# Side-chain preferences of a minibinder against UPF0342 protein HMPREF9703_00954

The site on UPF0342 protein HMPREF9703_00954 is a mostly helical surface where a few nonpolar side chains lie among many glutamines and other polar residues. A binder has to cover this mixed surface while compensating for the water it strips from polar groups. Variants of a 67-residue helical minibinder are ranked here, each against the best design so far. All structures and binding outcomes come from a predictive model, not from measurement.

Target sequence: MSVNIYDAANQLERDLRKTDQYKKLEEAFETLQKDDEAKALFDQFRLTQQTLQQKQMTGQEIGEDEAKQAQELSQKVGNNDVLSELIQAEQELGQMIEEINQIALKPIQELYQANQPKQPDLSVVPDEAENSEDN

Starting binder sequence: SPAMNALKMEYFFLVMMAMAADAMIEKAKEDKGKVKKYKKLKAGILKKMEQVEEAMELVDQIERALQ

Folding the sequences together gives this model.
């Protein structure tokens, strides 16, 4: 018995590269690499996120001025056409990847759903609403 | 913990992305097609934030149980 699931995975990788979503993200990165202003703004955006995370890790508070600066930087990112296009492309591709992931998880989820312990009796009339007792 | 720190890093990134999406919506307000598109994009970001929050709560529960 030799089902090689990785042949299907390799085909998925090839097909993913041909999608409009992947090509859009590839083009967005190419545009970013040619735009020094957008690149600098993107770098500032990522550095700010890293700084805030570092403060969270060390228990330092994020000051009101820092929060305002992060908001202003995020607004500049959203108003930059190159970066807003990158955001769109990343989110659209991410949504497609999530959908693919859910397809791959479906047989596992079905096994766990079919093997759930006791399920409340769901009559049409909700007079059995004390079904919150499930342990 | 390493798992909790990774989740918090993603959460802060998503917060900043959501604020950027708000700016995209505001800039596009005269273009109904873009506004609808960007609101859907923001909704996807917010859904991801919810998933990260749920993961953080689970990790927190496990780590407390191990004390």
């Amino acid at each position: 018995m030799s089902v090689n699931i990785y042949d299907a995975a390799n085909q998925l990788e090839r097909d993913l590269r041909k999608t409009d979503q992947y090509k859009k993200l590839e083009e967005a990165f190419e545009t970013l690499q040619k735009d020094d202003e957008a690149k600098a703004l993107f770098d500032q955006f990522r550095l700010t996120q890293q700084t805030l995370q570092q403060k969270q890790m060390t228990g330092q508070e994020i000051g009101e001025d820092e929060a305002k600066q992060a908001q202003e930087l995020s607004q500049k990112v959203g108003n930059n056409d190159v970066l807003s296009e990158l955001i769109q492309a990343e989110q659209e591709l991410g949504q497609m990847i999530e959908e693919i992931n859910q397809i791959a998880l479906k047989p596992i989820q079905e096994l766990y759903q079919a093997n759930q312990p006791k399920q409340p009796d769901l009559s049409v009339v909700p007079d059995e609403a004390e079904n919150s007792e499930d342990n | 913990s390493p798992a909790m720190n990774a989740l918090k890093m993603e959460y802060f990134f998503l917060v900043m992305m959501a604020m950027a999406a708000d700016a995209m919506i505001e800039k596009a307000k005269e273009d109904k097609g873009k506004v609808k598109k960007y609101k859907k994009l923001k909704a996807g970001i917010l859904k991801k934030m919810e998933q990260v929050e749920e993961a953080m709560e689970l990790v927190d529960q496990i780590e407390r149980a191990l004390q």

In the starting model, the binder's first helix runs from target Gln56 and Met57, past Phe45, to Asn79 and Asp81. Its second helix meets target Ile87, Gln88 and Gln91. All substitutions are made in the binder.

(1) Met9Glu + Met24Asn is strongly disfavored by the calculation. In the starting design, binder Met9 lies against target Gln53 and has a backbone hydrogen bond with Gln49, while binder Met24 covers target Gly78, Ser84, Ile87 and Gln88. The mutant cannot be placed reliably, so its contacts are unknown. Replacing two nonpolar side chains with polar ones plausibly removes useful packing, but their effects cannot be separated.

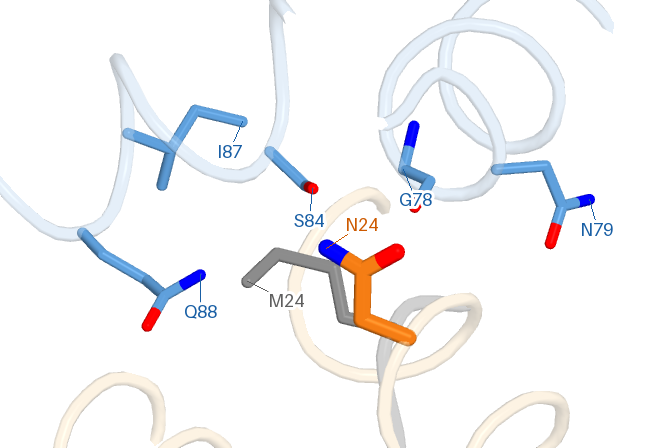
Met24Asn overlaid on the earlier pose near target Gly78, Ser84, Ile87 and Gln88, with the old side chain gray, the new one orange and target residues blue. Dashes in these pictures mark polar contacts in a single prediction; the discussion ignores those that don't recur across predictions.

(2) The calculation favors Phe12Ile, which is carried forward. Phenylalanine at this first-helix position touches target Gln53, Gln56 and the loop residue Ile62. Isoleucine keeps both glutamines and exchanges Ile62 for Leu52. The compact, branched side chain may fit more closely against the target helix, where leucine offers a matching aliphatic surface.

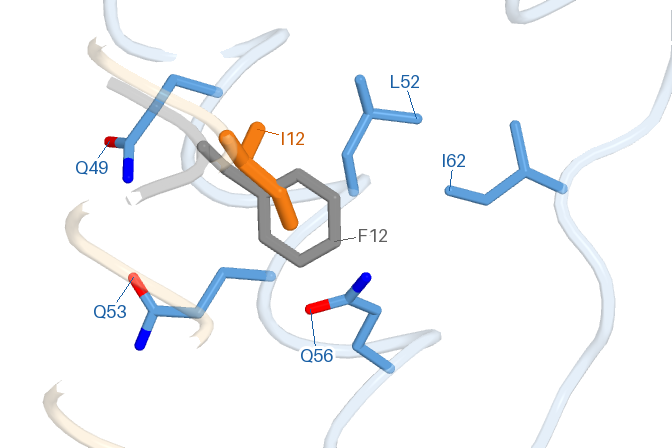
Phe12Ile with target Leu52, Gln53, Gln56 and Ile62.

(3) Met19Trp + Tyr38Phe is strongly favored, and both substitutions join Ile12 in the best design so far. On the first helix, Trp19 retains methionine's contacts with target Gln71 and Ser74 and adds Ala70. On the second, Phe38 still rests on target Gln88 but lacks tyrosine's hydrogen bond to it. Binder Met16 also loses its backbone hydrogen bond with target Ser74. Broader packing by the indole ring may outweigh these losses, although this mutant isolates neither substitution.

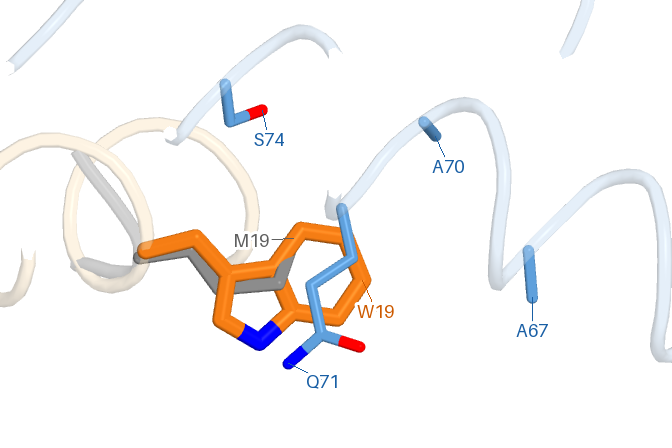
Met19Trp with target Ala67, Ala70, Gln71 and Ser74.

(4) Met24Tyr + Phe38Thr is strongly disfavored. Tyr24 touches target Ser84 and Gln88 but gives up methionine's contacts with Gly78 and Ile87. Thr38 hydrogen-bonds to target Gln88 in place of ring packing. Elsewhere, binder Lys37 loses its hydrogen bond to Gln88, binder Ile12 leaves target Gln53, and binder Met17 gains target Gln91. The new contacts apparently do not repay the lost packing, and either substitution could be responsible.

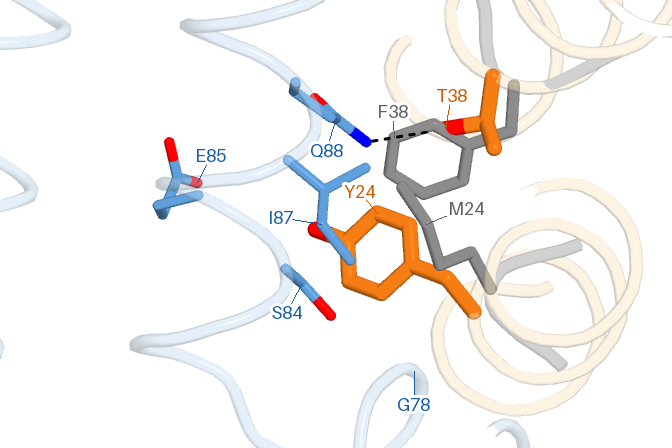
Met24Tyr + Phe38Thr with target Gly78, Ser84, Ile87 and Gln88.

(5) Trp19Thr is disfavored by the calculation. Threonine still meets target Gln71 and Ser74 but no longer reaches Ala70. Since this is the only substitution, it suggests that the large ring contributes by covering nonpolar surface beyond the span of a short side chain.

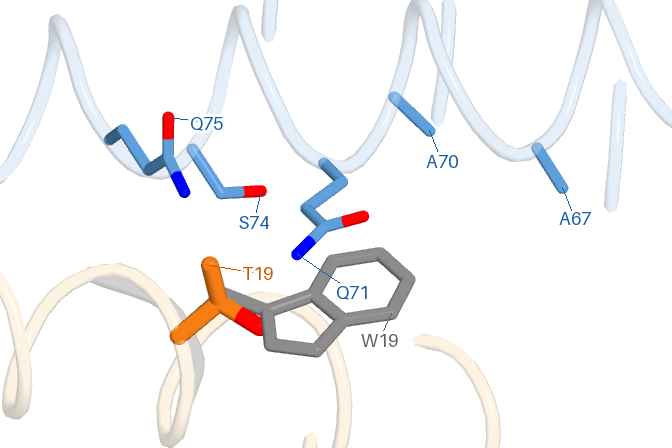
Trp19Thr beside target Ala70, Gln71 and Ser74.

(6) The calculation strongly disfavors Met16Glu + Lys27Leu and yields no dependable arrangement of the complex. In the best design so far, Met16 sits against target Phe45, Thr48 and Gln49. Binder Lys27 touches target Asn79, hydrogen-bonds to its backbone and forms a salt bridge with Asp81. In that pose, the mutant would bury a carboxylate beside an aromatic ring and remove the lysine's polar interactions. Either could be costly.

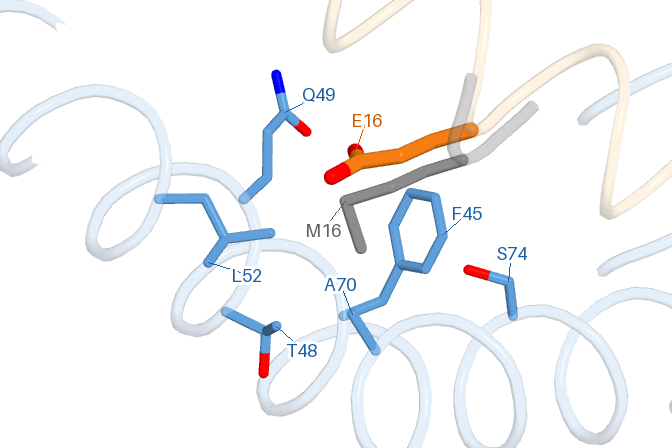
Met16Glu overlaid on the earlier pose, with target Phe45, Thr48, Gln49 and Leu52.

(7) Met17Phe + Phe38Leu is disfavored. Phe17, on the first helix, keeps the contact with target Ile87 and adds Phe45, while Leu38 remains against target Gln88. However, binder Lys37 loses its hydrogen bond to Gln88, and binder Leu41 parts from Ile87. The second helix may be seated less well, through either substitution or both.

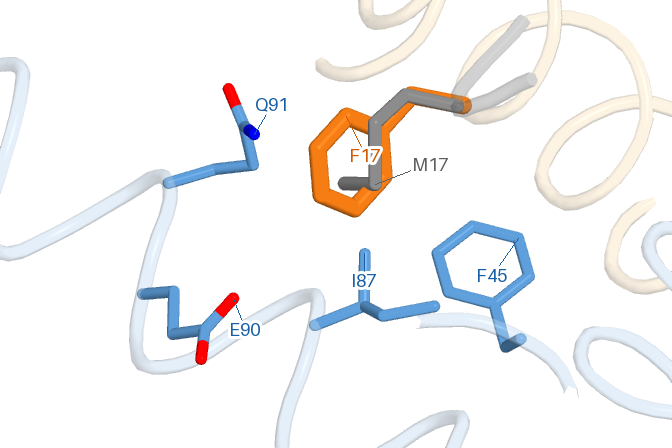
Met17Phe with target Phe45, Ile87, Glu90 and Gln91.

(8) Met17Leu is neither favored nor disfavored, so methionine stays. Both side chains touch target Ile87. An aliphatic group of similar size seems sufficient here, with no particular need for sulfur.

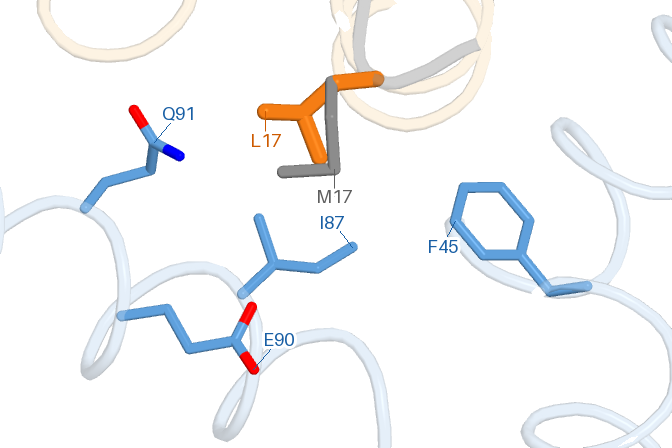
Met17Leu with target Phe45, Ile87, Glu90 and Gln91.

(9) The Trp19Gln mutant is disfavored. Glutamine lies against target Gln71 and hydrogen-bonds to Ser74, but misses Ala70. Binder Met16 regains its backbone hydrogen bond with Ser74 and binder Met17 picks up target Phe45, while binder Ile12 loses target Gln53. As with threonine, the likely cost is the loss of the indole's broad surface, which added hydrogen bonds do not offset.

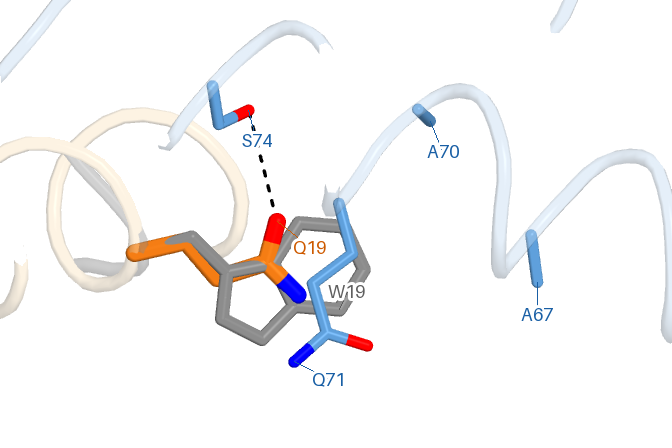
Trp19Gln beside target Ala70, Gln71 and Ser74.

(10) Met16Tyr is strongly disfavored by the calculation. Tyrosine keeps target Phe45 and Gln49, loses Thr48 and reaches Leu52 and Ala70. Target Gln53 loses both a backbone hydrogen bond with binder Met9 and its contact with binder Ile12, although binder Met24 gains target Gln88. One reading is that the hydroxyl is poorly accommodated in this largely nonpolar patch and disturbs the neighboring turns of the binder helix.

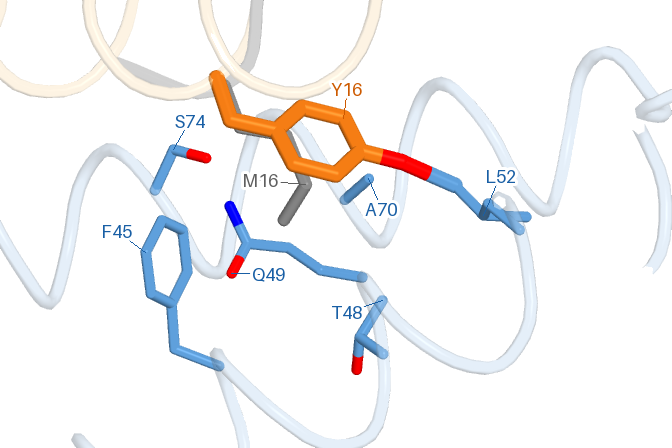
Met16Tyr among target Phe45, Thr48, Gln49, Leu52 and Ala70.

(11) The calculation disfavors Phe13Thr + Ala23Asn, both on the first helix. Thr13 trades packing against target Gln49 for a hydrogen bond to Gln53. Asn23 retains alanine's contacts with target Gln75 and Gly78, and also touches and hydrogen-bonds to Asn79. These contacts do not explain the decline, though the cost of removing water from the new polar groups may contribute.

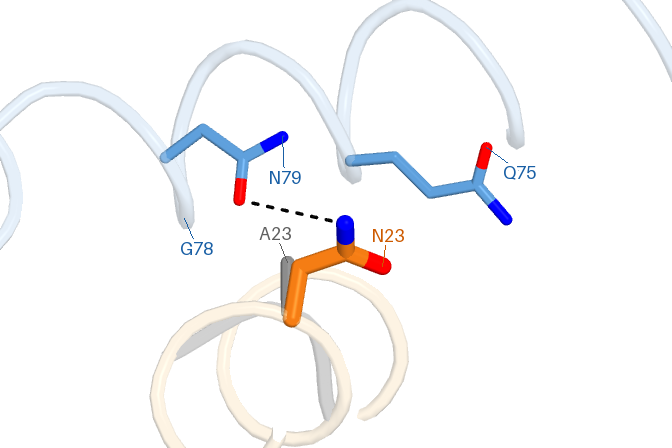
Ala23Asn with target Gln75, Gly78 and Asn79.

(12) Ala20Tyr + Met24Tyr is strongly disfavored, and the model finds no trustworthy binding position. Binder Ala20, on the first helix, only grazes target Ser74, Val77, Gly78 and Ile87, while binder Met24 covers Gly78, Ser84 and Ile87 one turn away. Two bulky rings probably overfill this region. Met24Tyr also occurs in mutant 4, so the loss cannot be assigned to position 20 alone.

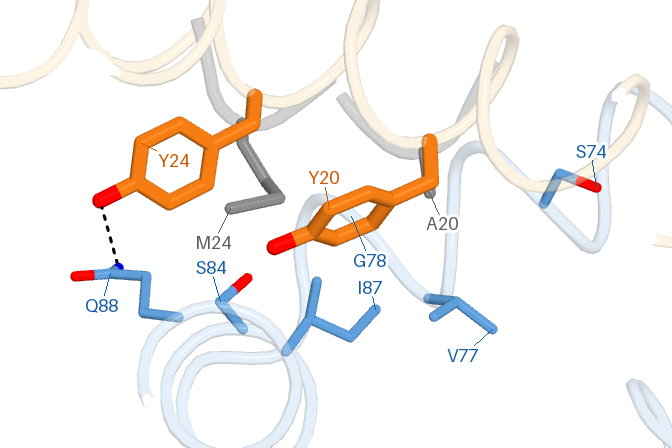
Ala20Tyr + Met24Tyr with target Ser74, Val77, Gly78, Ser84 and Ile87.

(13) Ile12Phe, a return to the starting residue, is disfavored. The ring keeps target Gln56 and recovers Ile62 but loses Leu52 and Gln53, while binder Met17 gains target Phe45. This agrees with mutant 2 and suggests that packing against the helix at Leu52 is worth more than reaching the loop.

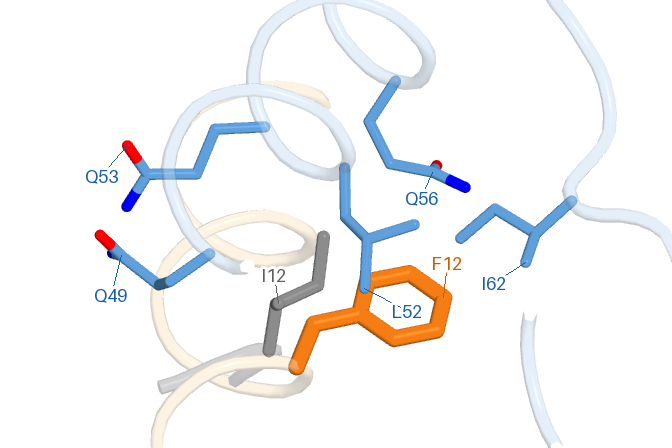
Ile12Phe with target Leu52, Gln53, Gln56 and Ile62.

(14) Phe13Ala + Met16Phe is about neutral in the calculation and is not retained. Ala13 makes only glancing contact with target Gln49 and Gln53, where phenylalanine rests on Gln49. Phe16 keeps target Phe45, Thr48 and Gln49 and adds Leu52 and Ala70, while binder Leu41 loses target Ile87. Both substitutions may be harmless, or a gain from one may cancel a loss from the other.

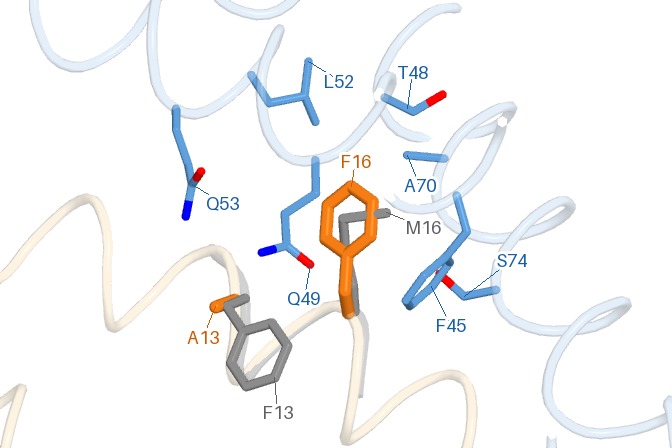
Phe13Ala + Met16Phe with target Phe45, Thr48, Gln49, Leu52, Gln53 and Ala70.

(15) Met16Ile is disfavored. Isoleucine holds target Phe45 and Gln49 but loses Thr48. Nonpolar character alone appears insufficient, perhaps because a shorter side chain that branches near the backbone cannot extend as far into the patch.

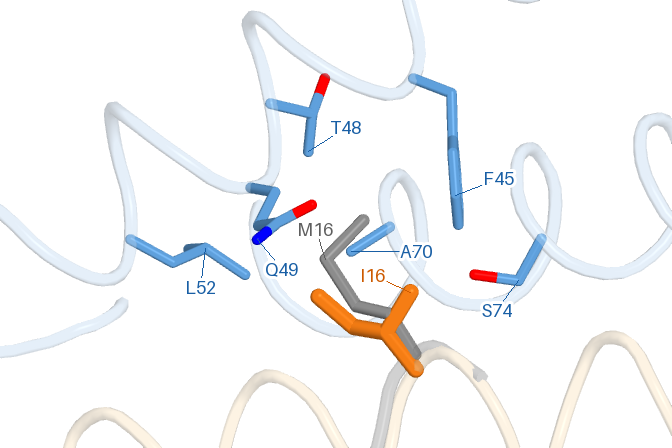
Met16Ile among target Phe45, Thr48, Gln49 and Leu52.

(16) Ala23Gly is favored by the calculation and enters the best design so far. Alanine's contacts with target Gln75 and Gly78 give way to a backbone hydrogen bond with Asn79, and binder Met24 gains target Gln88. Removing the methyl group may let the helices approach more closely, enough to outweigh glycine's usual cost to helix stability.

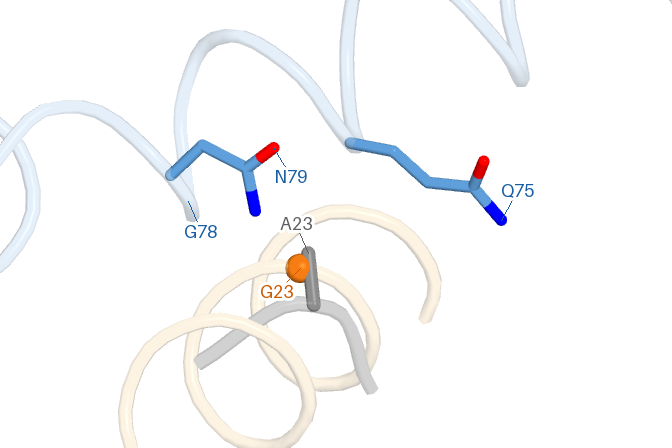
Ala23Gly with target Gln75, Gly78 and Asn79.

(17) Met16Phe alone leaves the prediction essentially unchanged, and Met16 is kept. The ring again adds target Leu52 and Ala70 to Phe45, Thr48 and Gln49, without evident benefit. Its tolerance points to the hydroxyl as the likely liability of Tyr16, and suggests that Phe13Ala costs little in mutant 14.

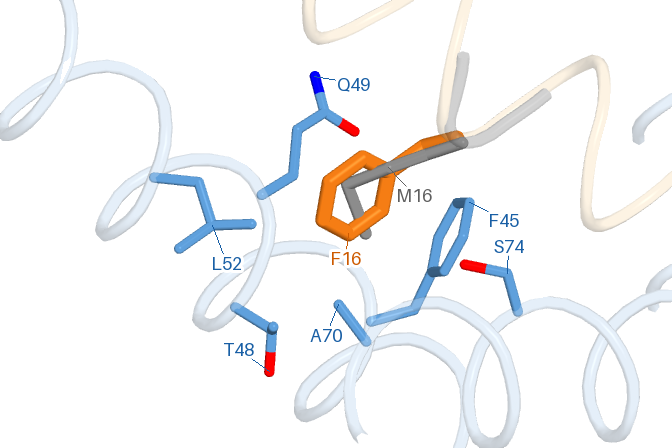
Met16Phe among target Phe45, Thr48, Gln49, Leu52 and Ala70.

(18) The calculation strongly disfavors Ala20Arg. Arginine presses against target Val77 and Ile87, which alanine only brushes, and the binder shifts position. Binder Met17 loses target Ile87, and binder Met24 loses target Ser84 and Gln88. A long, charged side chain seems to wedge into a tight, nonpolar space, so alanine's light contacts need not signal room to grow.

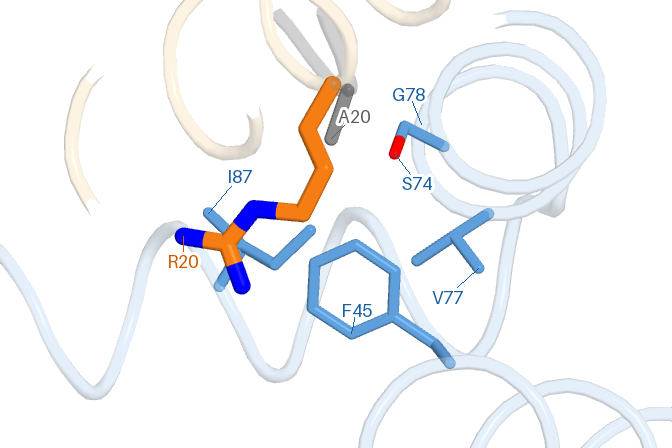
Ala20Arg with target Ser74, Val77, Gly78 and Ile87.

The best design overall is mutant 16, which carries Phe12Ile + Met19Trp + Ala23Gly + Tyr38Phe. It is strongly favored over the starting design, and its interface is predicted with confidence.

Final binder sequence: SPAMNALKMEYIFLVMMAWAADGMIEKAKEDKGKVKKFKKLKAGILKKMEQVEEAMELVDQIERALQ

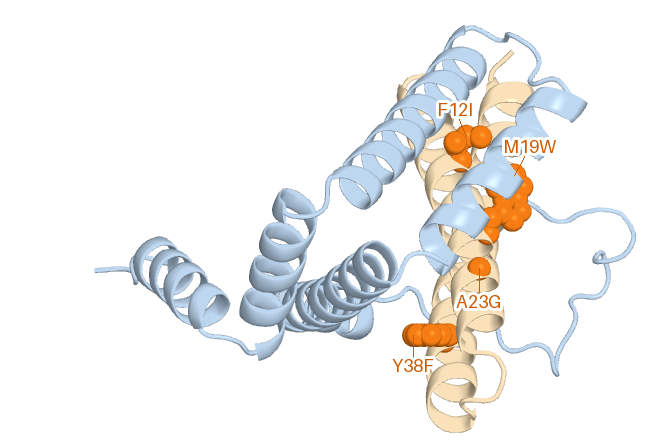
The final complex, with the target pale blue, the binder pale orange and the side chains that differ from the start as orange spheres.

For this target, the predictions favor a first helix with nonpolar side chains of well-matched size. Binder position 12 prefers isoleucine to phenylalanine beside target Leu52. Position 16 takes methionine or phenylalanine against target Phe45, Thr48 and Gln49, whereas isoleucine and especially tyrosine are disfavored. Position 19 prefers tryptophan, spanning target Ala70, Gln71 and Ser74, to threonine or glutamine. Small residues suit the approach to target Gly78, with alanine at binder position 20 and glycine at 23. Position 17 accepts methionine or leucine, and the ring at 13 appears dispensable.

The favored design also keeps binder Met24 and Leu41 on target Ile87 and Gln88, binder Phe38 on Gln88, and binder Lys27 paired with target Asp81, although no mutant isolates their contributions. The predictions argue against a bulky, charged residue at position 20, and against replacing the first helix's nonpolar packing with polar side chains, even when these form new hydrogen bonds.